Researcher: The target is a DUF952 domain-containing protein from Actinomycetota: MTSSPAPLLHICDQAEVERFKQSKQSKHSKQGYTAADQDAVGFMHLSTPDLVLIPANNYYLGRSDLVLLVIEQGLLNSELRWELGVPAEDELLFPHLYGPLNADAVTQVISFPCDEDGRFFLPEQLVGFCS

The starting antibody Fv is: VH: EVQLVQSGAEVKKPGESLKISCKGSGYTFTKGAIGWVRQMPGKGLEWMGLIFPKDSDTEYSPSFQGQVTISADKSITTAYLQWSSLKASDTAMYYCARVRYTNGFLELSWGQGTLVTVSS VL: DIVMTQTPLSSPVTLGQPASISCRSSQSFVYDAAKSGFSWLQQRPGQPPRLLIYEVSKRASGVPDRFSGSGAGTDFTLKISRVEAEDVGVYYCMQRLLKPPTFGGGTKVEIK

How does it sit?

Modeller: Every structure and change in binding here is computed, not measured. Numbering is sequential along each chain; H: and L: mark the antibody's heavy and light chains, and target residues have no prefix.

In CDR-H2, H:Asp55 and H:Asp57 form salt bridges with Arg119, while H:Phe52 lies against Asp117 and Arg119. H:Lys54 pairs with Glu116, which H:Lys31 also touches. In CDR-H3, H:Tyr101 rests on Leu61 and H:Asn103 hydrogen-bonds to Ser64, both in a target loop. L:Tyr31 meets His45, and L:Leu97 and L:Leu98 sit against the helical Tyr59.

Researcher: Can L:Leu97Phe be regarded as beneficial for engaging the target?

Modeller: No, it is predicted to be inconsequential. This CDR-L3 leucine rests on Tyr59, whereas phenylalanine, though larger, only grazes Asn58 and Tyr59. L:Val30 gains contact with His45, but the starting design remains the running best.

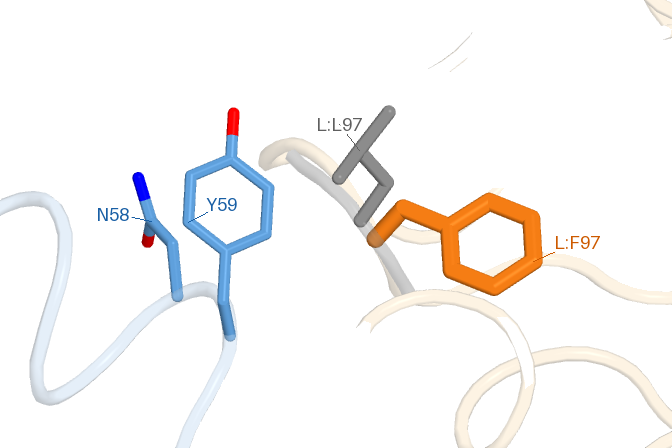
L:Leu97Phe is shown near Asn58 and Tyr59, with the old side chain gray, the new one orange and target residues blue. Only one of the repeated predictions is pictured each time, with dashes for its possible hydrogen bonds; the discussion ignores those that don't recur across predictions.

Researcher: Would a design with H:Asp57Glu, H:Tyr101Trp and L:Tyr31Phe bind better or worse than the running best?

Modeller: Neither; predicted binding is about the same, so it is set aside. The longer acid loses the Arg119 salt bridge, tryptophan keeps the Leu61 contact, and L:Phe31 leans on Tyr59 instead of His45. Individual effects could be small or could cancel.

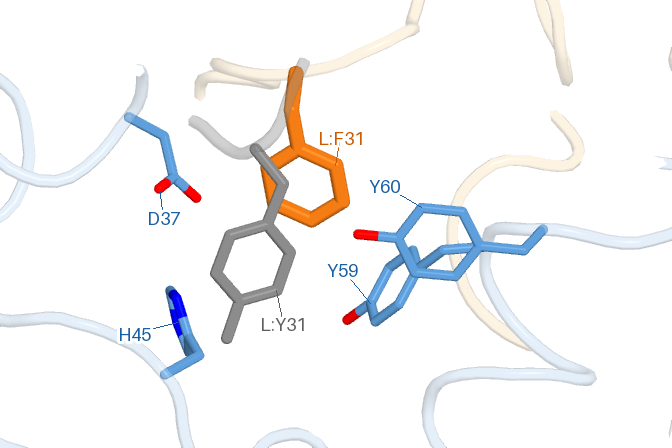
L:Tyr31Phe is shown with Asp37, His45, Tyr59 and Tyr60.

Researcher: Gain, loss or no change from H:Tyr101Asp with L:Lys99Gln?

Modeller: A large predicted loss. The tyrosine covers Leu61 and the lysine brushes Asn58, but the variant has no reliable placement. A charged carboxylate probably suits the hydrophobic leucine poorly, though the two replacements cannot be separated.

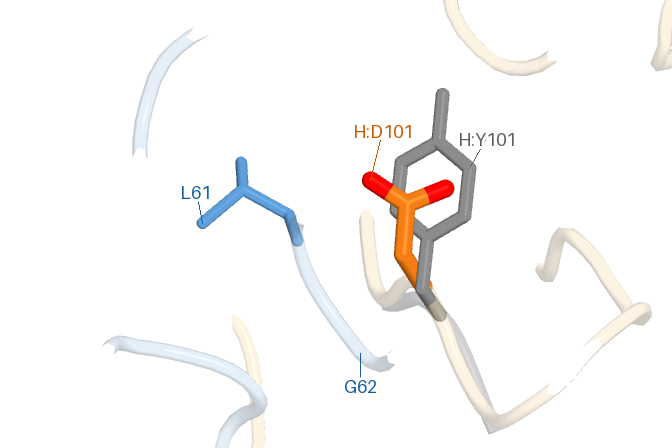
H:Tyr101Asp is laid onto the earlier design's pose beside Leu61 and Gly62.

Researcher: What do H:Arg100His, H:Tyr101Val and L:Lys99Tyr do to complex formation?

Modeller: It is predicted to be strongly disfavoured. The original arginine and lysine only skim Glu116 and Asn58, respectively, and the new contacts are uncertain. Valine is hydrophobic but may be too short to replace a ring against Leu61; the other replacements could also contribute.

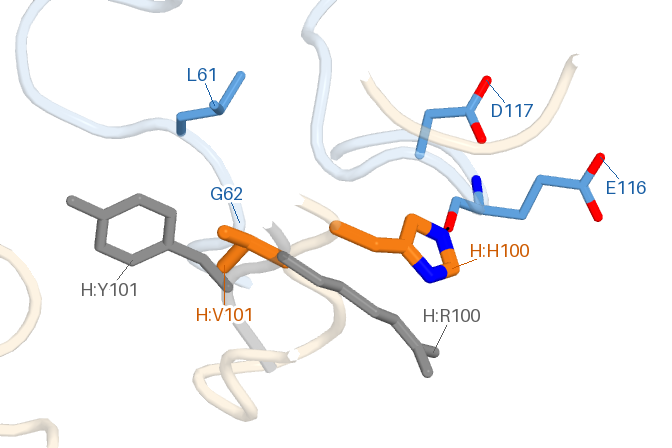
H:Tyr101Val and H:Arg100His are shown with Leu61, Gly62, Glu116 and Asp117.

Researcher: Should I expect H:Tyr101Asn with L:Arg96Ser to boost binding?

Modeller: No, expect a steep decline. The ring on Leu61 goes, as does an arginine lightly touching Asn58 and Leu61, and no convincing pose emerges. All three designs lacking an aromatic at H:101 fare badly, which suggests the ring matters, although each has other replacements. The starting design stays.

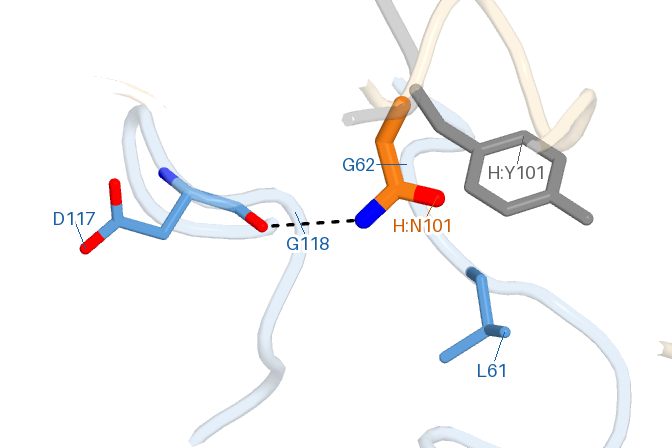
H:Tyr101Asn is shown with Leu61, Gly62, Asp117 and Gly118.

Researcher: Can H:Tyr101Trp with L:Gly37Leu be considered beneficial?

Modeller: Yes, a benefit is predicted, and this becomes the running best. Tryptophan offers Leu61 a broader ring, and the CDR-L1 leucine just reaches Asn58, where glycine has no steady contact. L:Tyr31 gains Pro55, and L:Asp32 settles against Asp37 despite their like charges. The same tryptophan appears in an earlier neutral design, so the leucine may matter, but neither is isolated.

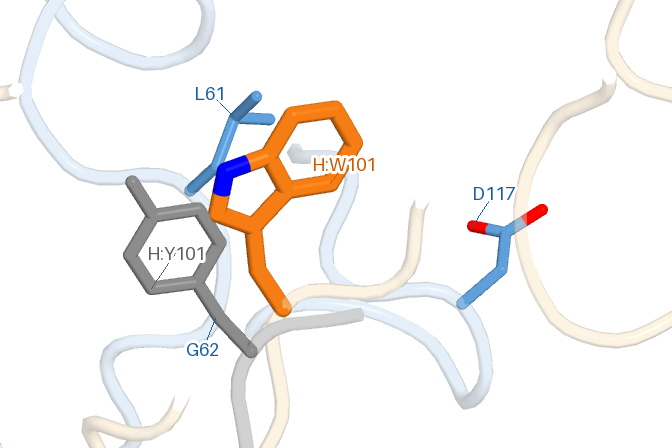
H:Tyr101Trp is shown with Leu61, Gly62 and Asp117.

Researcher: Would the H:Asp55Glu variant bind better or worse?

Modeller: Worse than the running best, by prediction. Aspartate forms a salt bridge with Arg119; with glutamate, the complex cannot be placed confidently. Since the charge is unchanged, the extra methylene probably spoils the fit.

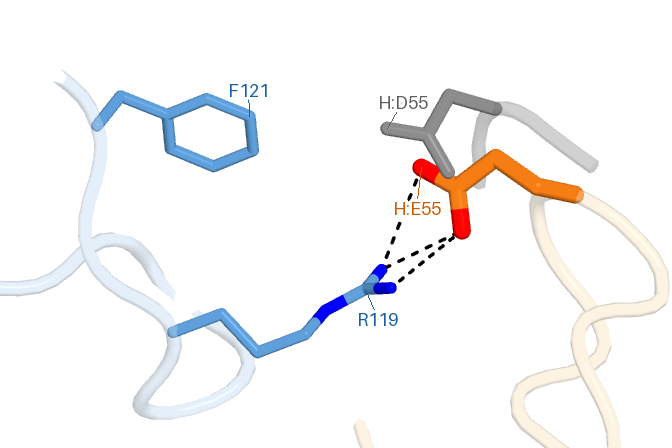
H:Asp55Glu is shown with Arg119 and Phe121.

Researcher: Gain, loss or no change from H:Trp101Ile?

Modeller: A predicted loss, so tryptophan stays. Its ring lies on Leu61, whereas isoleucine leaves the pose uncertain. This lone replacement suggests that hydrophobicity is not enough, and that the site prefers a broad, flat face to a branched chain.

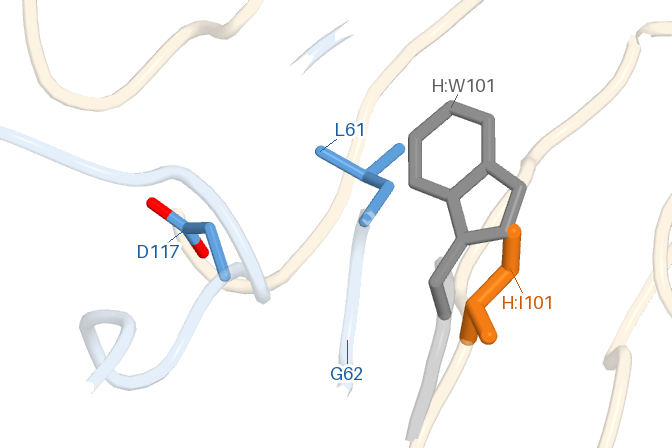
H:Trp101Ile is shown with Leu61, Gly62 and Asp117.

Researcher: Predict the effect of H:Thr30Val, L:Asp32Glu and L:Leu97Phe on complex formation.

Modeller: It is predicted to be favoured, and all three enter the running best. At L:32, glutamate gives up aspartate's His45 contacts and reaches Ala36, keeping the backbone hydrogen bond to Asp37 and staying near its charge. H:30 grazes Asp117 either way, and L:Phe97 again loosens contact with Tyr59. L:Tyr31 trades Tyr60 for Val86. A resettled CDR-L1 may explain the gain, but no single replacement can be credited.

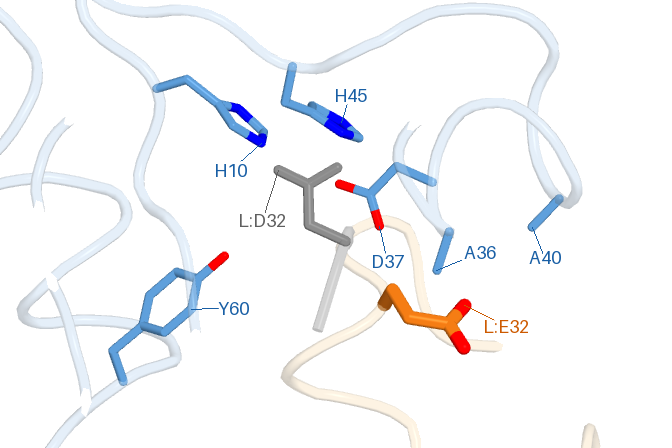
L:Asp32Glu is shown with Ala36, Asp37, His45 and Tyr60.

Researcher: Should I expect a boost from H:Asp55Ser with L:Phe97Leu?

Modeller: No, expect a large decline. Serine removes a charge facing Arg119, leucine replaces a ring skimming Tyr59, and no dependable pose results. The earlier exchange at L:97 is neutral, so the missing salt bridge is the likelier cause.

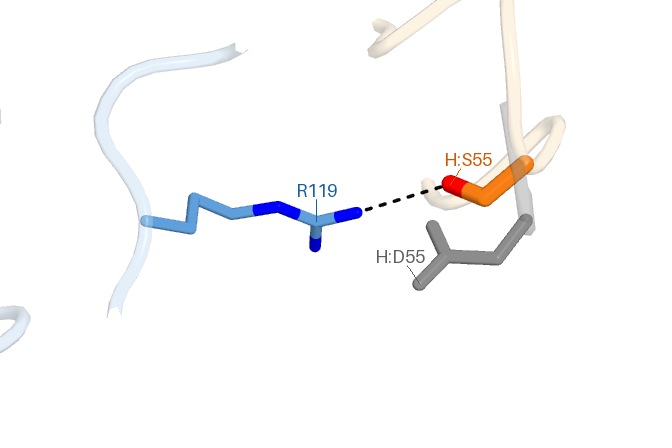
H:Asp55Ser is shown beside Arg119.

Researcher: Are H:Arg100Tyr, H:Asn103Arg and L:Leu37Glu beneficial together?

Modeller: No, they are predicted to be very detrimental. H:Arg103 still hydrogen-bonds to Ser64 but lacks asparagine's backbone-to-backbone bond with Gly62. H:100 still brushes Glu116, while L:Glu37 puts a charge near Tyr59 and Leu61, a plausibly unwelcoming patch. H:Trp101 gains Gly62, but CDR-L1 loses packing against Val86 and Asp37. The damage may be spread across both chains.

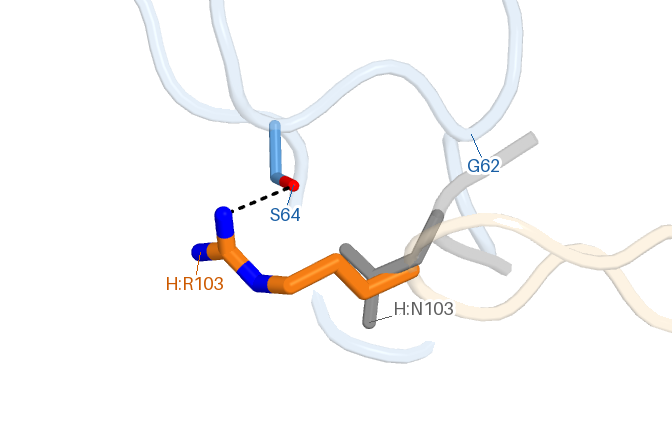
H:Asn103Arg is shown with Gly62 and Ser64.

Researcher: Would a design carrying H:Phe52His, H:Lys54Tyr and L:Glu32Ile bind the target better or worse than the running best?

Modeller: It is predicted to bind worse. Histidine keeps the contacts with Asp117 and Arg119 and adds hydrogen bonds, but tyrosine loses lysine's light touch on that loop. Isoleucine leaves Ala36 and Asp37 for Tyr60. H:Arg100 gains a salt bridge to Glu116, yet the Ser64 bond and CDR-L1's Val86 contacts disappear. The new polar contacts apparently do not repay those losses.

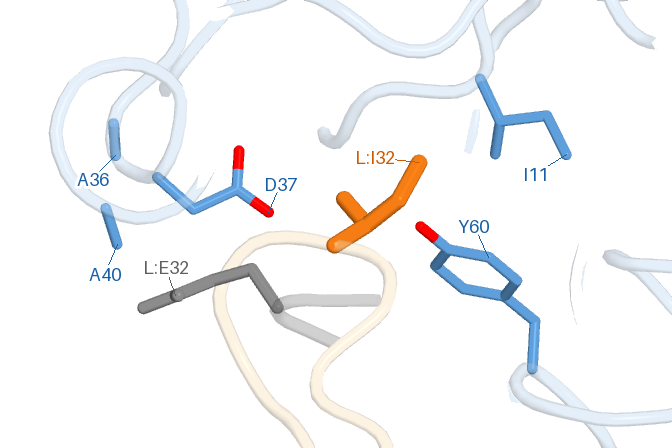
L:Glu32Ile is shown with Ala36, Asp37 and Tyr60.

Researcher: Gain, loss or no change from H:Val30Thr, H:Asp55Ser and L:Ala33Asn?

Modeller: A predicted loss, leaving the running best unchanged. L:Ala33 rests on Tyr60, whereas asparagine hydrogen-bonds to Asp13, Glu16 and Tyr60. H:30 still grazes Asp117. However, serine reduces the Arg119 salt bridge to a hydrogen bond, and CDR-L1 again loses Val86 while gaining bonds to His45. Either loss could outweigh the additions.

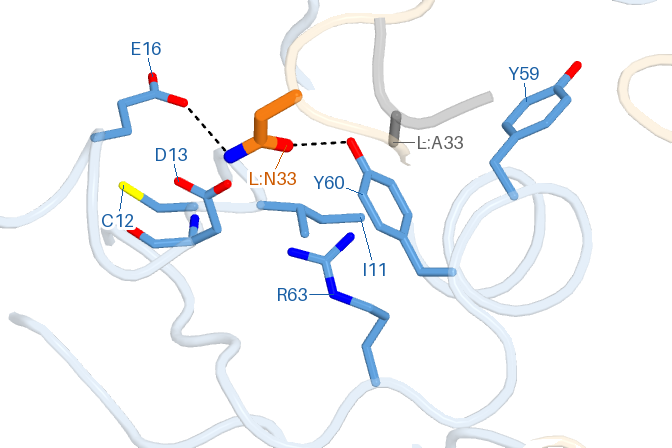
L:Ala33Asn is shown with Asp13, Glu16 and Tyr60.

Researcher: What is the prediction for complex formation with H:Gly32Ser?

Modeller: It is predicted to be favoured, so serine is kept. In CDR-H1, glycine makes a backbone hydrogen bond to Asp117, which serine merely brushes, while H:Lys54 gains packing against Glu116. These contacts do not clearly explain the improvement.

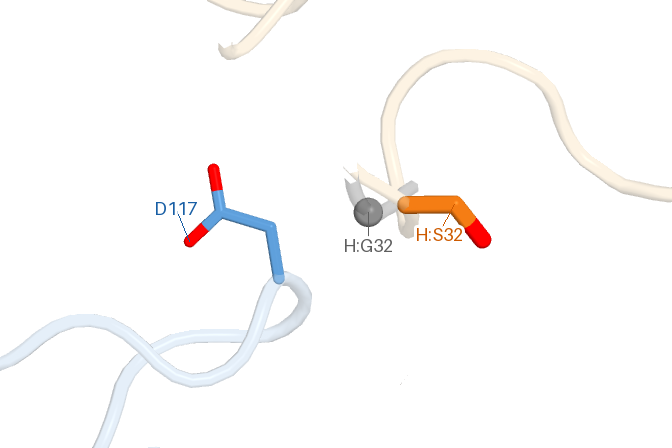
H:Gly32Ser is shown beside Asp117.

Researcher: Which design is best overall?

Modeller: That one, which is predicted to bind far better than the start and has a confidently modelled interface. It carries H:Thr30Val, H:Gly32Ser, H:Tyr101Trp, L:Asp32Glu, L:Gly37Leu and L:Leu97Phe.

Its sequence is: VH: EVQLVQSGAEVKKPGESLKISCKGSGYTFVKSAIGWVRQMPGKGLEWMGLIFPKDSDTEYSPSFQGQVTISADKSITTAYLQWSSLKASDTAMYYCARVRWTNGFLELSWGQGTLVTVSS VL: DIVMTQTPLSSPVTLGQPASISCRSSQSFVYEAAKSLFSWLQQRPGQPPRLLIYEVSKRASGVPDRFSGSGAGTDFTLKISRVEAEDVGVYYCMQRFLKPPTFGGGTKVEIK

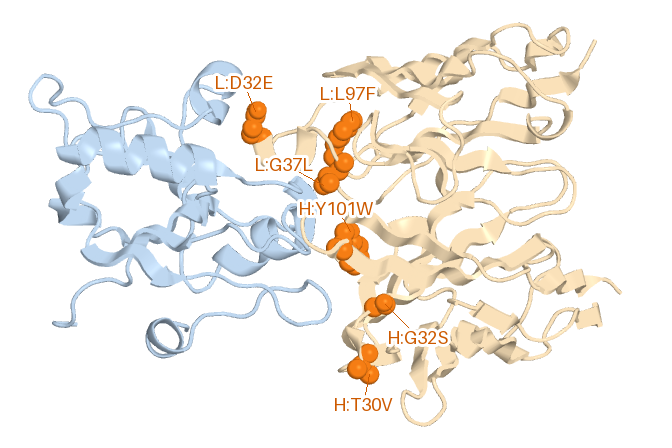
The whole final complex is shown with the target pale blue, the binder pale orange and side chains that differ from the start as orange spheres.

Researcher: What does this target want from a binder?

Modeller: The predictions favour an aromatic at H:101 against Leu61 and a short acid, aspartate, at H:55 facing Arg119. Around these, the best design keeps H:Phe52 and H:Asp57 on Arg119, H:Lys54 paired with Asp115 and Glu116, and H:Asn103 bonded to Gly62 and Ser64. L:Tyr31 and L:Leu98 supply hydrophobic surface for Tyr59 and Val86. Serine is favoured at H:32 on its own, whereas H:Val30, L:Glu32, L:Leu37 and L:Phe97 are supported only in combination.

The predictions argue against removing the H:101 ring, lengthening or neutralising H:Asp55, and combinations that pull CDR-L1 off Val86, even when they add hydrogen bonds elsewhere.